Scientist: Which surface of the target, bacterial ketosteroid isomerase, does this antibody Fv cover?

The target is: MSLARFAFTTALALASAAAGAAPSNAELKQQVADTERAFAATMQQRDLAAFSTFLSDETVFYSGPVPLRGKEQVTAFWKKFYEGREAPFSWEPDQVDVIDSGTLAHSSGPVYDPKGKLIARFNSVWRQEAPGKWRIVFDKGQDVCDCKK

The starting binder is: VH: EVQLQESGPSLVKPSQTLSLTCSVTGDSITNYEWSWIRKFPGNKLEYMGYIYSTGSTYYHPSLKSRISITRDTSKNQYYLQLNSVTTEDTATYYCASRMGVVWGAGTTVTVSS VL: DIVLTQSPATLSVTPGDSVSLSCRASQSIKVILHWYQQKSHESPRLLIKYAKVLLSGIPSRFSGSGSGTDFTLSINSVETEDFGMYFCQQRQGNPWTFGGGTKLEIK

Co-folded model of the target and the binder:
Amino acid sequence: MSLARFAFTTALALASAAAGAAPSNAELKQQVADTERAFAATMQQRDLAAFSTFLSDETVFYSGPVPLRGKEQVTAFWKKFYEGREAPFSWEPDQVDVIDSGTLAHSSGPVYDPKGKLIARFNSVWRQEAPGKWRIVFDKGQDVCDCKK
Amino acid sequence: EVQLQESGPSLVKPSQTLSLTCSVTGDSITNYEWSWIRKFPGNKLEYMGYIYSTGSTYYHPSLKSRISITRDTSKNQYYLQLNSVTTEDTATYYCASRMGVVWGAGTTVTVSS
Amino acid sequence: DIVLTQSPATLSVTPGDSVSLSCRASQSIKVILHWYQQKSHESPRLLIKYAKVLLSGIPSRFSGSGSGTDFTLSINSVETEDFGMYFCQQRQGNPWTFGGGTKLEIK
């Protein structure tokens, strides 16, 4: 009946002021790039606690001789990089791709030494755990290689 | 230490192409990412664009149709080309590392008939 | 584009004064805000990265603070070599943008 449609429309109008349209793939790419930049900023700010907030509970990092599993192992290992006044490296994303479902993303980009010299590339897989909330599920670096020796 | 030096014309006529060279010494240009920045009369700075270590580029949207940034790793140089200049392109042009740690001295380019 | 608004446009001070320069972003840039100094006839010099991190060789009288949209550069006891232009820059989003600058001049 038209009255039910009217009542639903009124309630939806109030909810829609808060809901908005679902993000496009391009908007999701921007979210992940911004999240990666915020993640990298924790290293420059010497903020280990903030670093750990970007990790999934089930994250896997290939930082050591064996994979680090879970937020606790990763944070404990990475603590040494956050000690001291000078960050040992910096990074930023130059590639981001989000799968069509919007649930996973891959980011990669250069890693620099403190003087801005390129030393490696990072690769991260992010999972969207709530709208606009991305957490790292995989992280792996790749050294700059002279593979055509 | 890494050093940068701009070279090119100081005067360009309207509708011509502005071409600038940045010569890099002290390290290989492949070890860094590079940018062009300009400062207008009145002290406004504009990040014109940059070239990534992969050779890919990013350009300011307002310049996208007429700007080109390229590099020559064998000469350890990178370049700015700005087509169809107008008097509004009169500025001091800087080359710099993308992260802004190392800058050239700047070169003033006047666009005038 | 993310717009950065710097204030004041000009700040006239006597050496020894302490000053604060403001940079406000049109949207949150978190902490991804950098400060440059440019003296007359010189290239810009990066002073502070990520809102508060002093680069090596920058005097400790310079400091930075802020997050989100509001940022401050402070100079404790201005010295004669500090006069010149100061610019903020954001790198949160492309295109990277600069503020309009604050001129620090001798009174």
């Amino acid at each position: 009946m038209s009255l039910a449609r009217f009542a639903f429309t009124t309630a939806l109008a109030l909810a829609s002021a808060a809901a908005g349209a679902a993000p496009s793939n391009a908007e999701l790419k921007q979210q992940v790039a911004d999240t990666e930049r915020a993640f990298a900023a924790t290293m420059q700010q010497r903020d280990l606690a903030a670093f750990s907030t970007f990790l999934s509970d089930e994250t896997v990092f290939y930082s050591g001789p064996v994979p680090l599993r879970g937020k606790e192992q990763v944070t404990a290992f990475w603590k040494k990089f956050y000690e001291g006044r000078e960050a040992p490296f910096s990074w930023e994303p130059d590639q981001v791709d989000v799968i069509d479902s919007g649930t996973l993303a891959h980011s990669s980009g250069p890693v620099y030494d403190p003087k801005g010299k390129l030393i490696a590339r990072f690769n991260s897989v992010w999972r969207q755990e709530a709208p606009g909330k991305w957490r790292i599920v995989f992280d792996k670096g790749q050294d700059v290689c002279d593979c055509k020796k | 230490e890494v050093q940068l030096q701009e070279s090119g014309p100081s005067l360009v006529k309207p509708s011509q192409t502005l071409s600038l060279t940045c010569s890099v010494t002290g390290d290989s240009i492949t070890n860094y990412e590079w940018s062009w920045i300009r400062k207008f009369p009145g002290n406004k700075l504009e990040y014109m664009g940059y070239i990534y270590s992969t050779g890919s580029t990013y350009y300011h949207p307002s310049l996208k149709s007429r700007i080109s940034i390229t590099r020559d790793t064998s000469k350890n140089q990178y370049y700015l080309q700005l087509n169809s200049v107008t008097t509004e392109d009169t500025a001091t042009y800087y080359c710099a590392s993308r992260m802004g740690v190392v800058w050239g001295a700047g070169t003033t380019v006047t666009v005038s008939s | 584009d993310i717009v950065l608004t710097q204030s004041p446009a000009t700040l006239s001070v006597t050496p020894g004064d302490s000053v604060s320069l403001s940079c406000r972003a049109s949207q949150s840039i978190k902490v991804i805000l950098h400060w440059y100094q440019q003296k007359s006839h010189e290239s810009p010099r990066l002073l502070i990265k990520y809102a508060k991190v002093l680069l090596s060789g920058i005097p400790s009288r310079f400091s930075g603070s802020g997050s989100g949209t509001d940022f401050t550069l402070s100079i404790n006891s201005v010295e004669t070599e500090d006069f010149g232009m100061y610019f903020c820059q954001q790198r949160q989003g492309n295109p990277w943008t600069f503020g309009g600058g604050t001129k620090l001049e001798i009174k």

Colleague: The light chain lies against a helix, from target Asp34 to Gln45. The heavy chain covers strand residues, including target Glu92 and Tyr112, and the loop around target Lys117. Numbering is sequential along each chain, with no antibody scheme applied. Nothing here is measured: the structures are predicted, and each substitution's effect is inferred from how a model rates the interface.

Scientist: What happens with heavy aspartate 27 to glutamate, in CDR-H1?

Colleague: The mutant ranks worse than the parent, meaning the best design so far. Heavy Asp27 forms a salt bridge with target Lys117, whereas glutamate finds no lasting partner. The charge is the same, so the longer side chain may fit less well here. The starting design remains the parent.

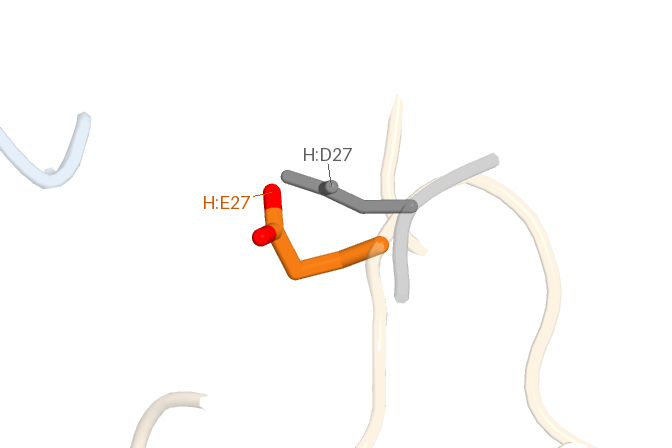
Heavy aspartate 27 to glutamate, with the old binder overlaid on the new pose, the old side chain gray and the new one orange; target residues, blue in close-ups, are too distant to appear. Only one of the repeated predictions is pictured each time, with dashes for its possible hydrogen bonds; a bond that most other predictions lack is treated as absent in the text.

Scientist: And heavy glutamate 33 to aspartate, in the same loop?

Colleague: The modelled interface improves, and this becomes the parent. Heavy Glu33 hydrogen-bonds to target Tyr112 and rests on Pro110, close to the like charge of Asp94. The shorter aspartate both bonds to and packs against target Tyr112, which may explain the gain, although it too has an acidic neighbour, target Glu92. The pose also shifts, and heavy Tyr52, light Lys30 and light Ile32 lose their packing.

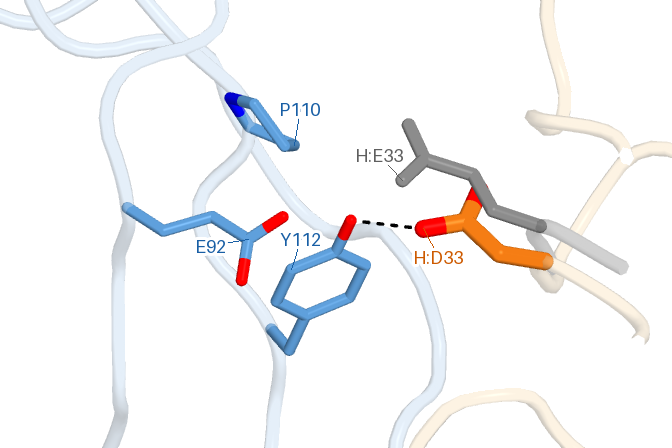
Heavy glutamate 33 to aspartate, with target Glu92, Pro110 and Tyr112.

Scientist: What about heavy aspartate 27 to threonine, heavy aspartate 33 to isoleucine and, in CDR-H2, heavy tyrosine 52 to serine?

Colleague: That ranks far lower, so the parent stays. Heavy Thr27 loses the salt bridge to target Lys117. Heavy Ile33 lies against target Pro110 and Tyr112, but its side chain cannot hydrogen-bond. Heavy Ser52 gives up only a glancing contact with target Glu92. The lost polar bonds plausibly outweigh some packing gained elsewhere, though no single substitution can be blamed.

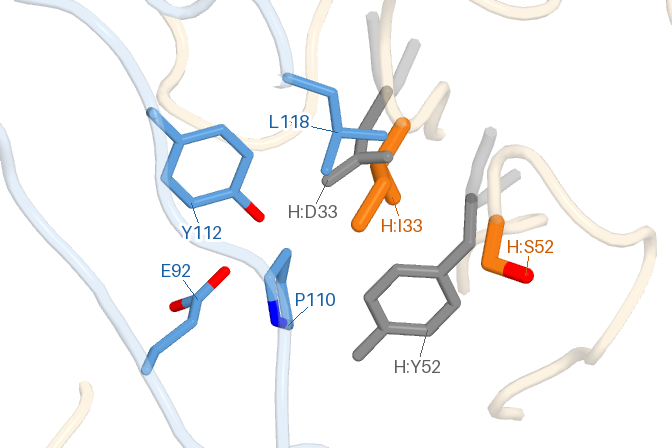
Heavy aspartate 33 to isoleucine and tyrosine 52 to serine, with target Glu92, Pro110, Tyr112 and Leu118.

Scientist: Suppose heavy tyrosine 32 to glutamate comes with light lysine 30 to isoleucine and light tyrosine 50 to phenylalanine, in CDR-H1, CDR-L1 and CDR-L2?

Colleague: The modelled interface deteriorates sharply, and the parent is kept. In the parent, heavy Tyr32 covers target Gly116 and Lys117, light Lys30 grazes the helix, and light Tyr50 meets target Ala41 and Gln44, with a backbone hydrogen bond to Gln45. The mutant cannot be placed reliably on the target, so its contacts offer no explanation.

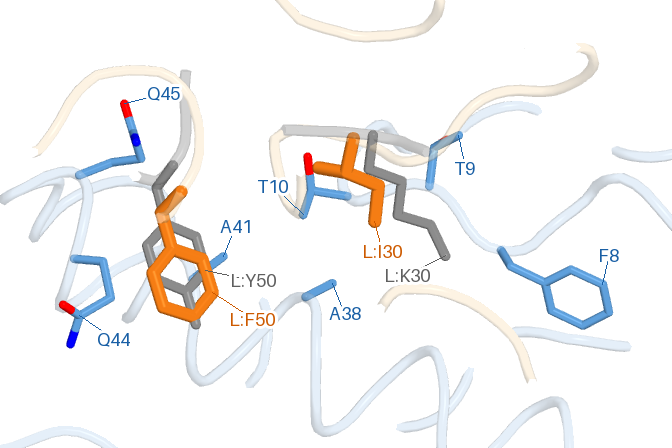
Light tyrosine 50 to phenylalanine and lysine 30 to isoleucine, with target residues including Ala38, Ala41, Gln44 and Gln45.

Scientist: How do heavy serine 53 to alanine, in CDR-H2, and heavy methionine 99 to arginine, in CDR-H3, fare?

Colleague: Together they rank far higher, and both enter the parent. Heavy Arg99 keeps methionine's packing against target Tyr112 and adds a hydrogen bond to Ser90. Its long stem suits the ring, while its positive tip suits a patch containing target Glu92. Light Ile32 also regains target Arg37. Heavy position 53 only brushes target Leu118 either way, so arginine is the likelier contributor, although it is not tested alone.

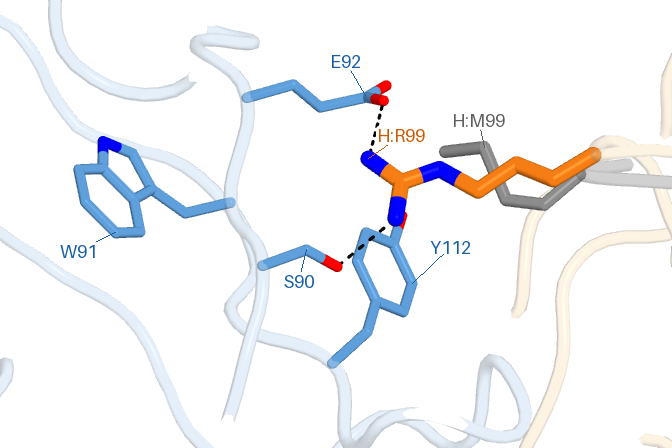
Heavy methionine 99 to arginine, with target Ser90, Trp91, Glu92 and Tyr112.

Scientist: And heavy arginine 98 to histidine, next door, with light isoleucine 32 to valine in CDR-L1?

Colleague: This mutant ranks far worse and is dropped. Heavy Arg98 makes a salt bridge with target Glu92 and a hydrogen bond to Tyr112. Histidine, shorter and mostly neutral, manages only a hydrogen bond to that glutamate. The smaller light Val32 no longer holds against target Arg37. Either loss could matter.

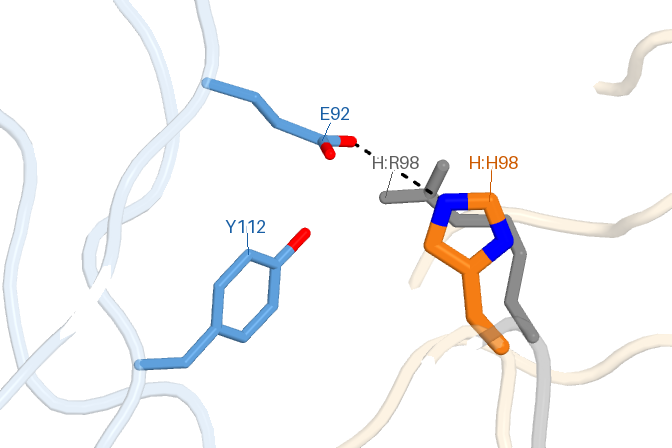
Heavy arginine 98 to histidine, with target Glu92 and Tyr112.

Scientist: What comes of heavy valine 101 to tyrosine in CDR-H3, light isoleucine 32 to phenylalanine, and light glycine 93 to serine in CDR-L3?

Colleague: The modelled interface improves, making this the parent. Heavy Tyr101 reaches target Lys115 and Gly116, where valine has no stable contact. Light Phe32 keeps target Arg37 and extends to Ala41. Light position 93 stays out of steady contact. Broader coverage by the two rings may be the benefit, even though light Tyr50 loses target Ala41 and light Gln92 loses its hydrogen bond to target Asp34.

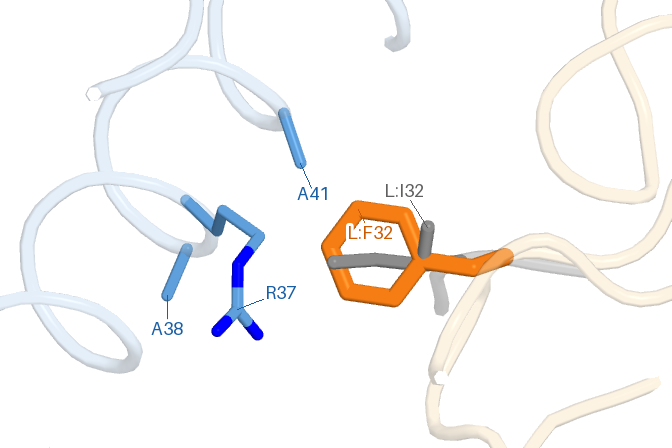
Light isoleucine 32 to phenylalanine, with target Arg37, Ala38 and Ala41.

Scientist: How about heavy tyrosine 101 to arginine with light tyrosine 50 to aspartate?

Colleague: It ranks lower, leaving the parent in place. Heavy Arg101 trades packing on the target loop for a hydrogen bond to the backbone of Pro114. Light Asp50 retains the contacts with target Gln44 and Gln45, while light Lys52 gains a hydrogen bond to that Gln45 and light Val31 loses touch with it. The new bonds apparently do not make up for the lost packing.

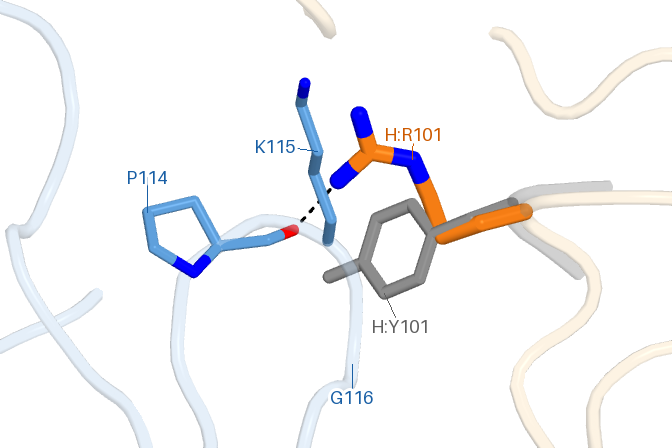
Heavy tyrosine 101 to arginine, with target Pro114, Lys115 and Gly116.

Scientist: What of heavy arginine 99 to methionine, light lysine 30 to glycine and, in CDR-L3, light tryptophan 96 to leucine?

Colleague: The modelled interface deteriorates, so none is kept. In this parent, heavy Arg99 bonds to target Ser90 and also forms a salt bridge with Glu92. Methionine preserves only the packing on target Tyr112. Light Gly30 loses a faint contact with target Asp34, to which light Gln92 bonds again, and light position 96 has no regular partner in either form. That points to the arginine's polar contacts, though indirect light-chain effects remain possible.

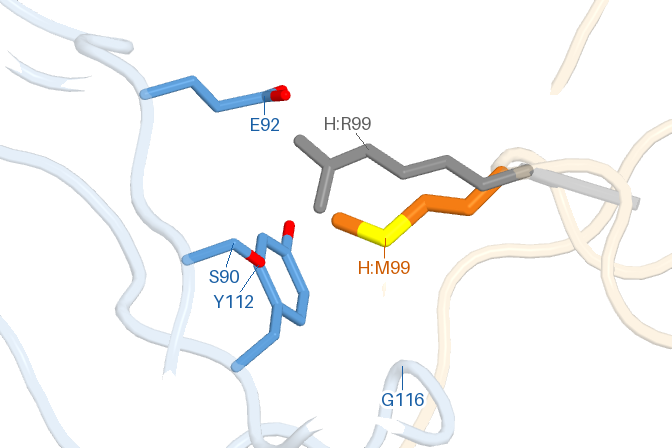
Heavy arginine 99 to methionine, with target Ser90, Glu92, Tyr112 and Gly116.

Scientist: And heavy aspartate 27 to asparagine, heavy tyrosine 52 to phenylalanine and heavy arginine 99 to histidine?

Colleague: The ranking is about level, and the parent stays. Heavy His99 loses target Ser90 and the salt bridge, but hydrogen-bonds to Glu92 and still packs against Tyr112, so a polar ring may serve here. Heavy Phe52 loses a marginal contact, and light Tyr50 regains target Ala41. Heavy Asn27 only skims target Lys117, suggesting that this salt bridge is dispensable here and that its loss may not fully explain the earlier glutamate result.

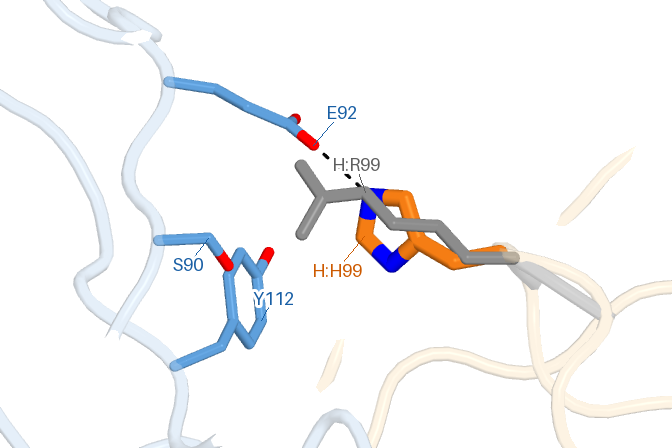
Heavy arginine 99 to histidine, with target Ser90, Glu92 and Tyr112.

Scientist: What does heavy tyrosine 32 to phenylalanine do alone?

Colleague: The modelled interface is essentially unchanged, and the parent keeps tyrosine. Both rings lie against target Gly116 and Lys117, so the hydroxyl seems to add little.

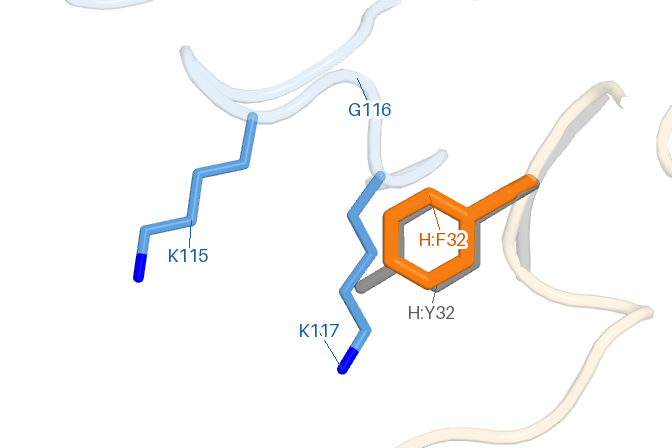
Heavy tyrosine 32 to phenylalanine, with target Lys115, Gly116 and Lys117.

Scientist: And light valine 31 to phenylalanine, in CDR-L1?

Colleague: That ranks worse and is not carried forward. Light Val31 sits against target Gln45, but phenylalanine makes no settled contact, and light Lys49, in the framework, loses its hydrogen bond to target Gln44. The ring is probably too bulky for this spot.

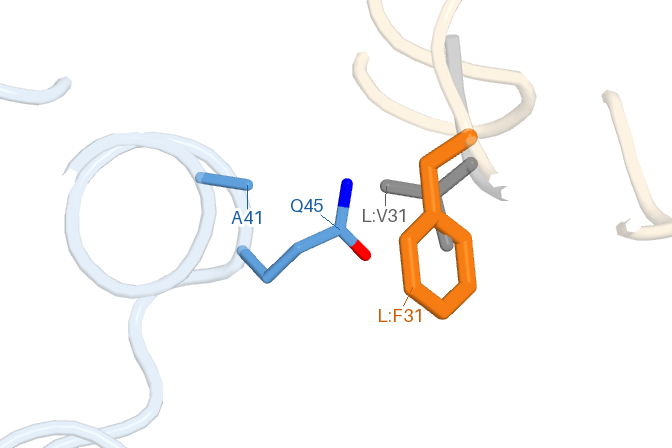
Light valine 31 to phenylalanine, with target Ala41 and Gln45.

Scientist: How does heavy aspartate 33 to asparagine compare?

Colleague: It ranks lower, so aspartate stays. Asparagine keeps the hydrogen bond to target Tyr112 but loses the packing against it. Heavy Tyr101 also slips off target Lys115, although light Tyr50 picks up target Ala41. Of the residues tried here, only aspartate both bonds to and packs against target Tyr112, which may be its advantage.

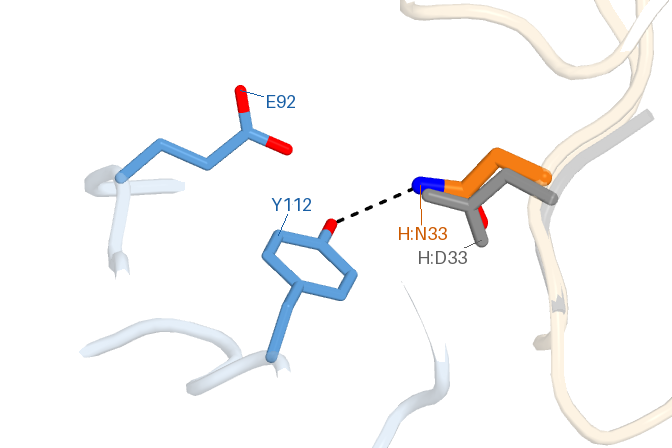
Heavy aspartate 33 to asparagine, with target Glu92 and Tyr112.

Scientist: What about heavy alanine 53 to methionine, heavy tyrosine 101 to glutamate and light phenylalanine 32 to methionine?

Colleague: The modelled interface deteriorates greatly, and the parent stands. Heavy Met53 gains packing on target Leu118, heavy Glu101 still meets target Lys115 and Gly116, and light Met32 keeps target Arg37 but loses Ala41. Replacing flat rings with flexible chains may hurt, but these modest contact changes do not explain so large a drop.

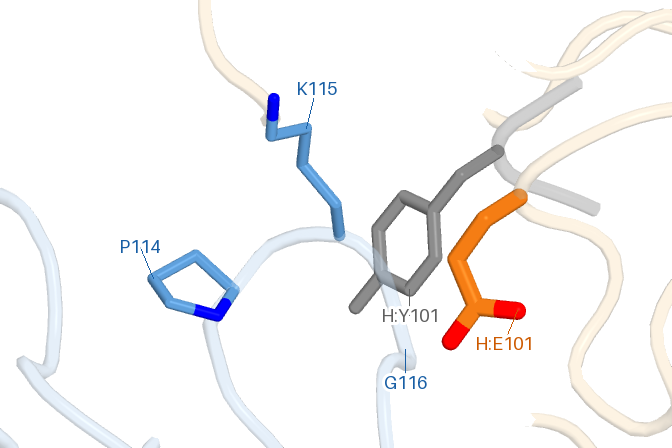
Heavy tyrosine 101 to glutamate, with target Pro114, Lys115 and Gly116.

Scientist: Which design is best overall?

Colleague: The current parent, which ranks far higher than the start and has a confidently predicted interface. It carries heavy Asp33, Ala53, Arg99 and Tyr101, with light Phe32 and Ser93.

Its sequence is: VH: EVQLQESGPSLVKPSQTLSLTCSVTGDSITNYDWSWIRKFPGNKLEYMGYIYATGSTYYHPSLKSRISITRDTSKNQYYLQLNSVTTEDTATYYCASRRGYVWGAGTTVTVSS VL: DIVLTQSPATLSVTPGDSVSLSCRASQSIKVFLHWYQQKSHESPRLLIKYAKVLLSGIPSRFSGSGSGTDFTLSINSVETEDFGMYFCQQRQSNPWTFGGGTKLEIK

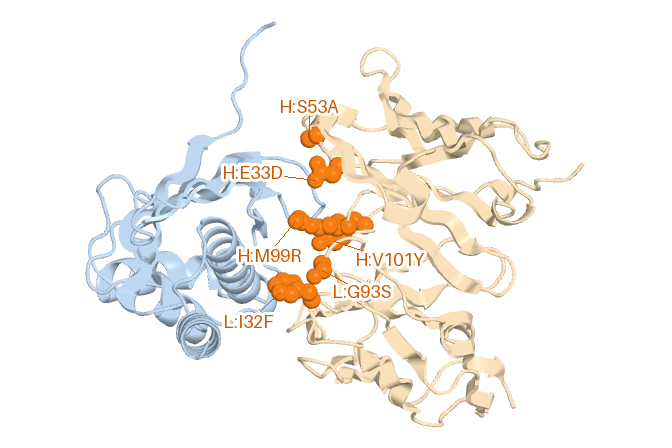
The whole final complex, with the target pale blue, the binder pale orange and side chains that differ from the start as orange spheres.

Scientist: So what does this target want from a binder?

Colleague: On the strands, the predictions favor a short aspartate at heavy 33 against target Tyr112, and arginines at heavy 98 and 99 facing target Glu92, with histidine a possible alternative at 99. On the target loop, they favor aromatic rings at heavy 32 and 101, alongside heavy Asp27 and the backbone bond from heavy Asn31 to target Leu118. On the helix, they favor phenylalanine at light 32 and compact valine at light 31, with light Lys49 and Tyr50 meeting target Gln44.

Single substitutions argue against glutamate at heavy 27, glutamate or asparagine at heavy 33, and a bulky ring at light 31. Less certainly, because the evidence comes from combined substitutions, the predictions disfavor removing the polar contacts with target Glu92 or exchanging the interface rings for charged or flexible side chains.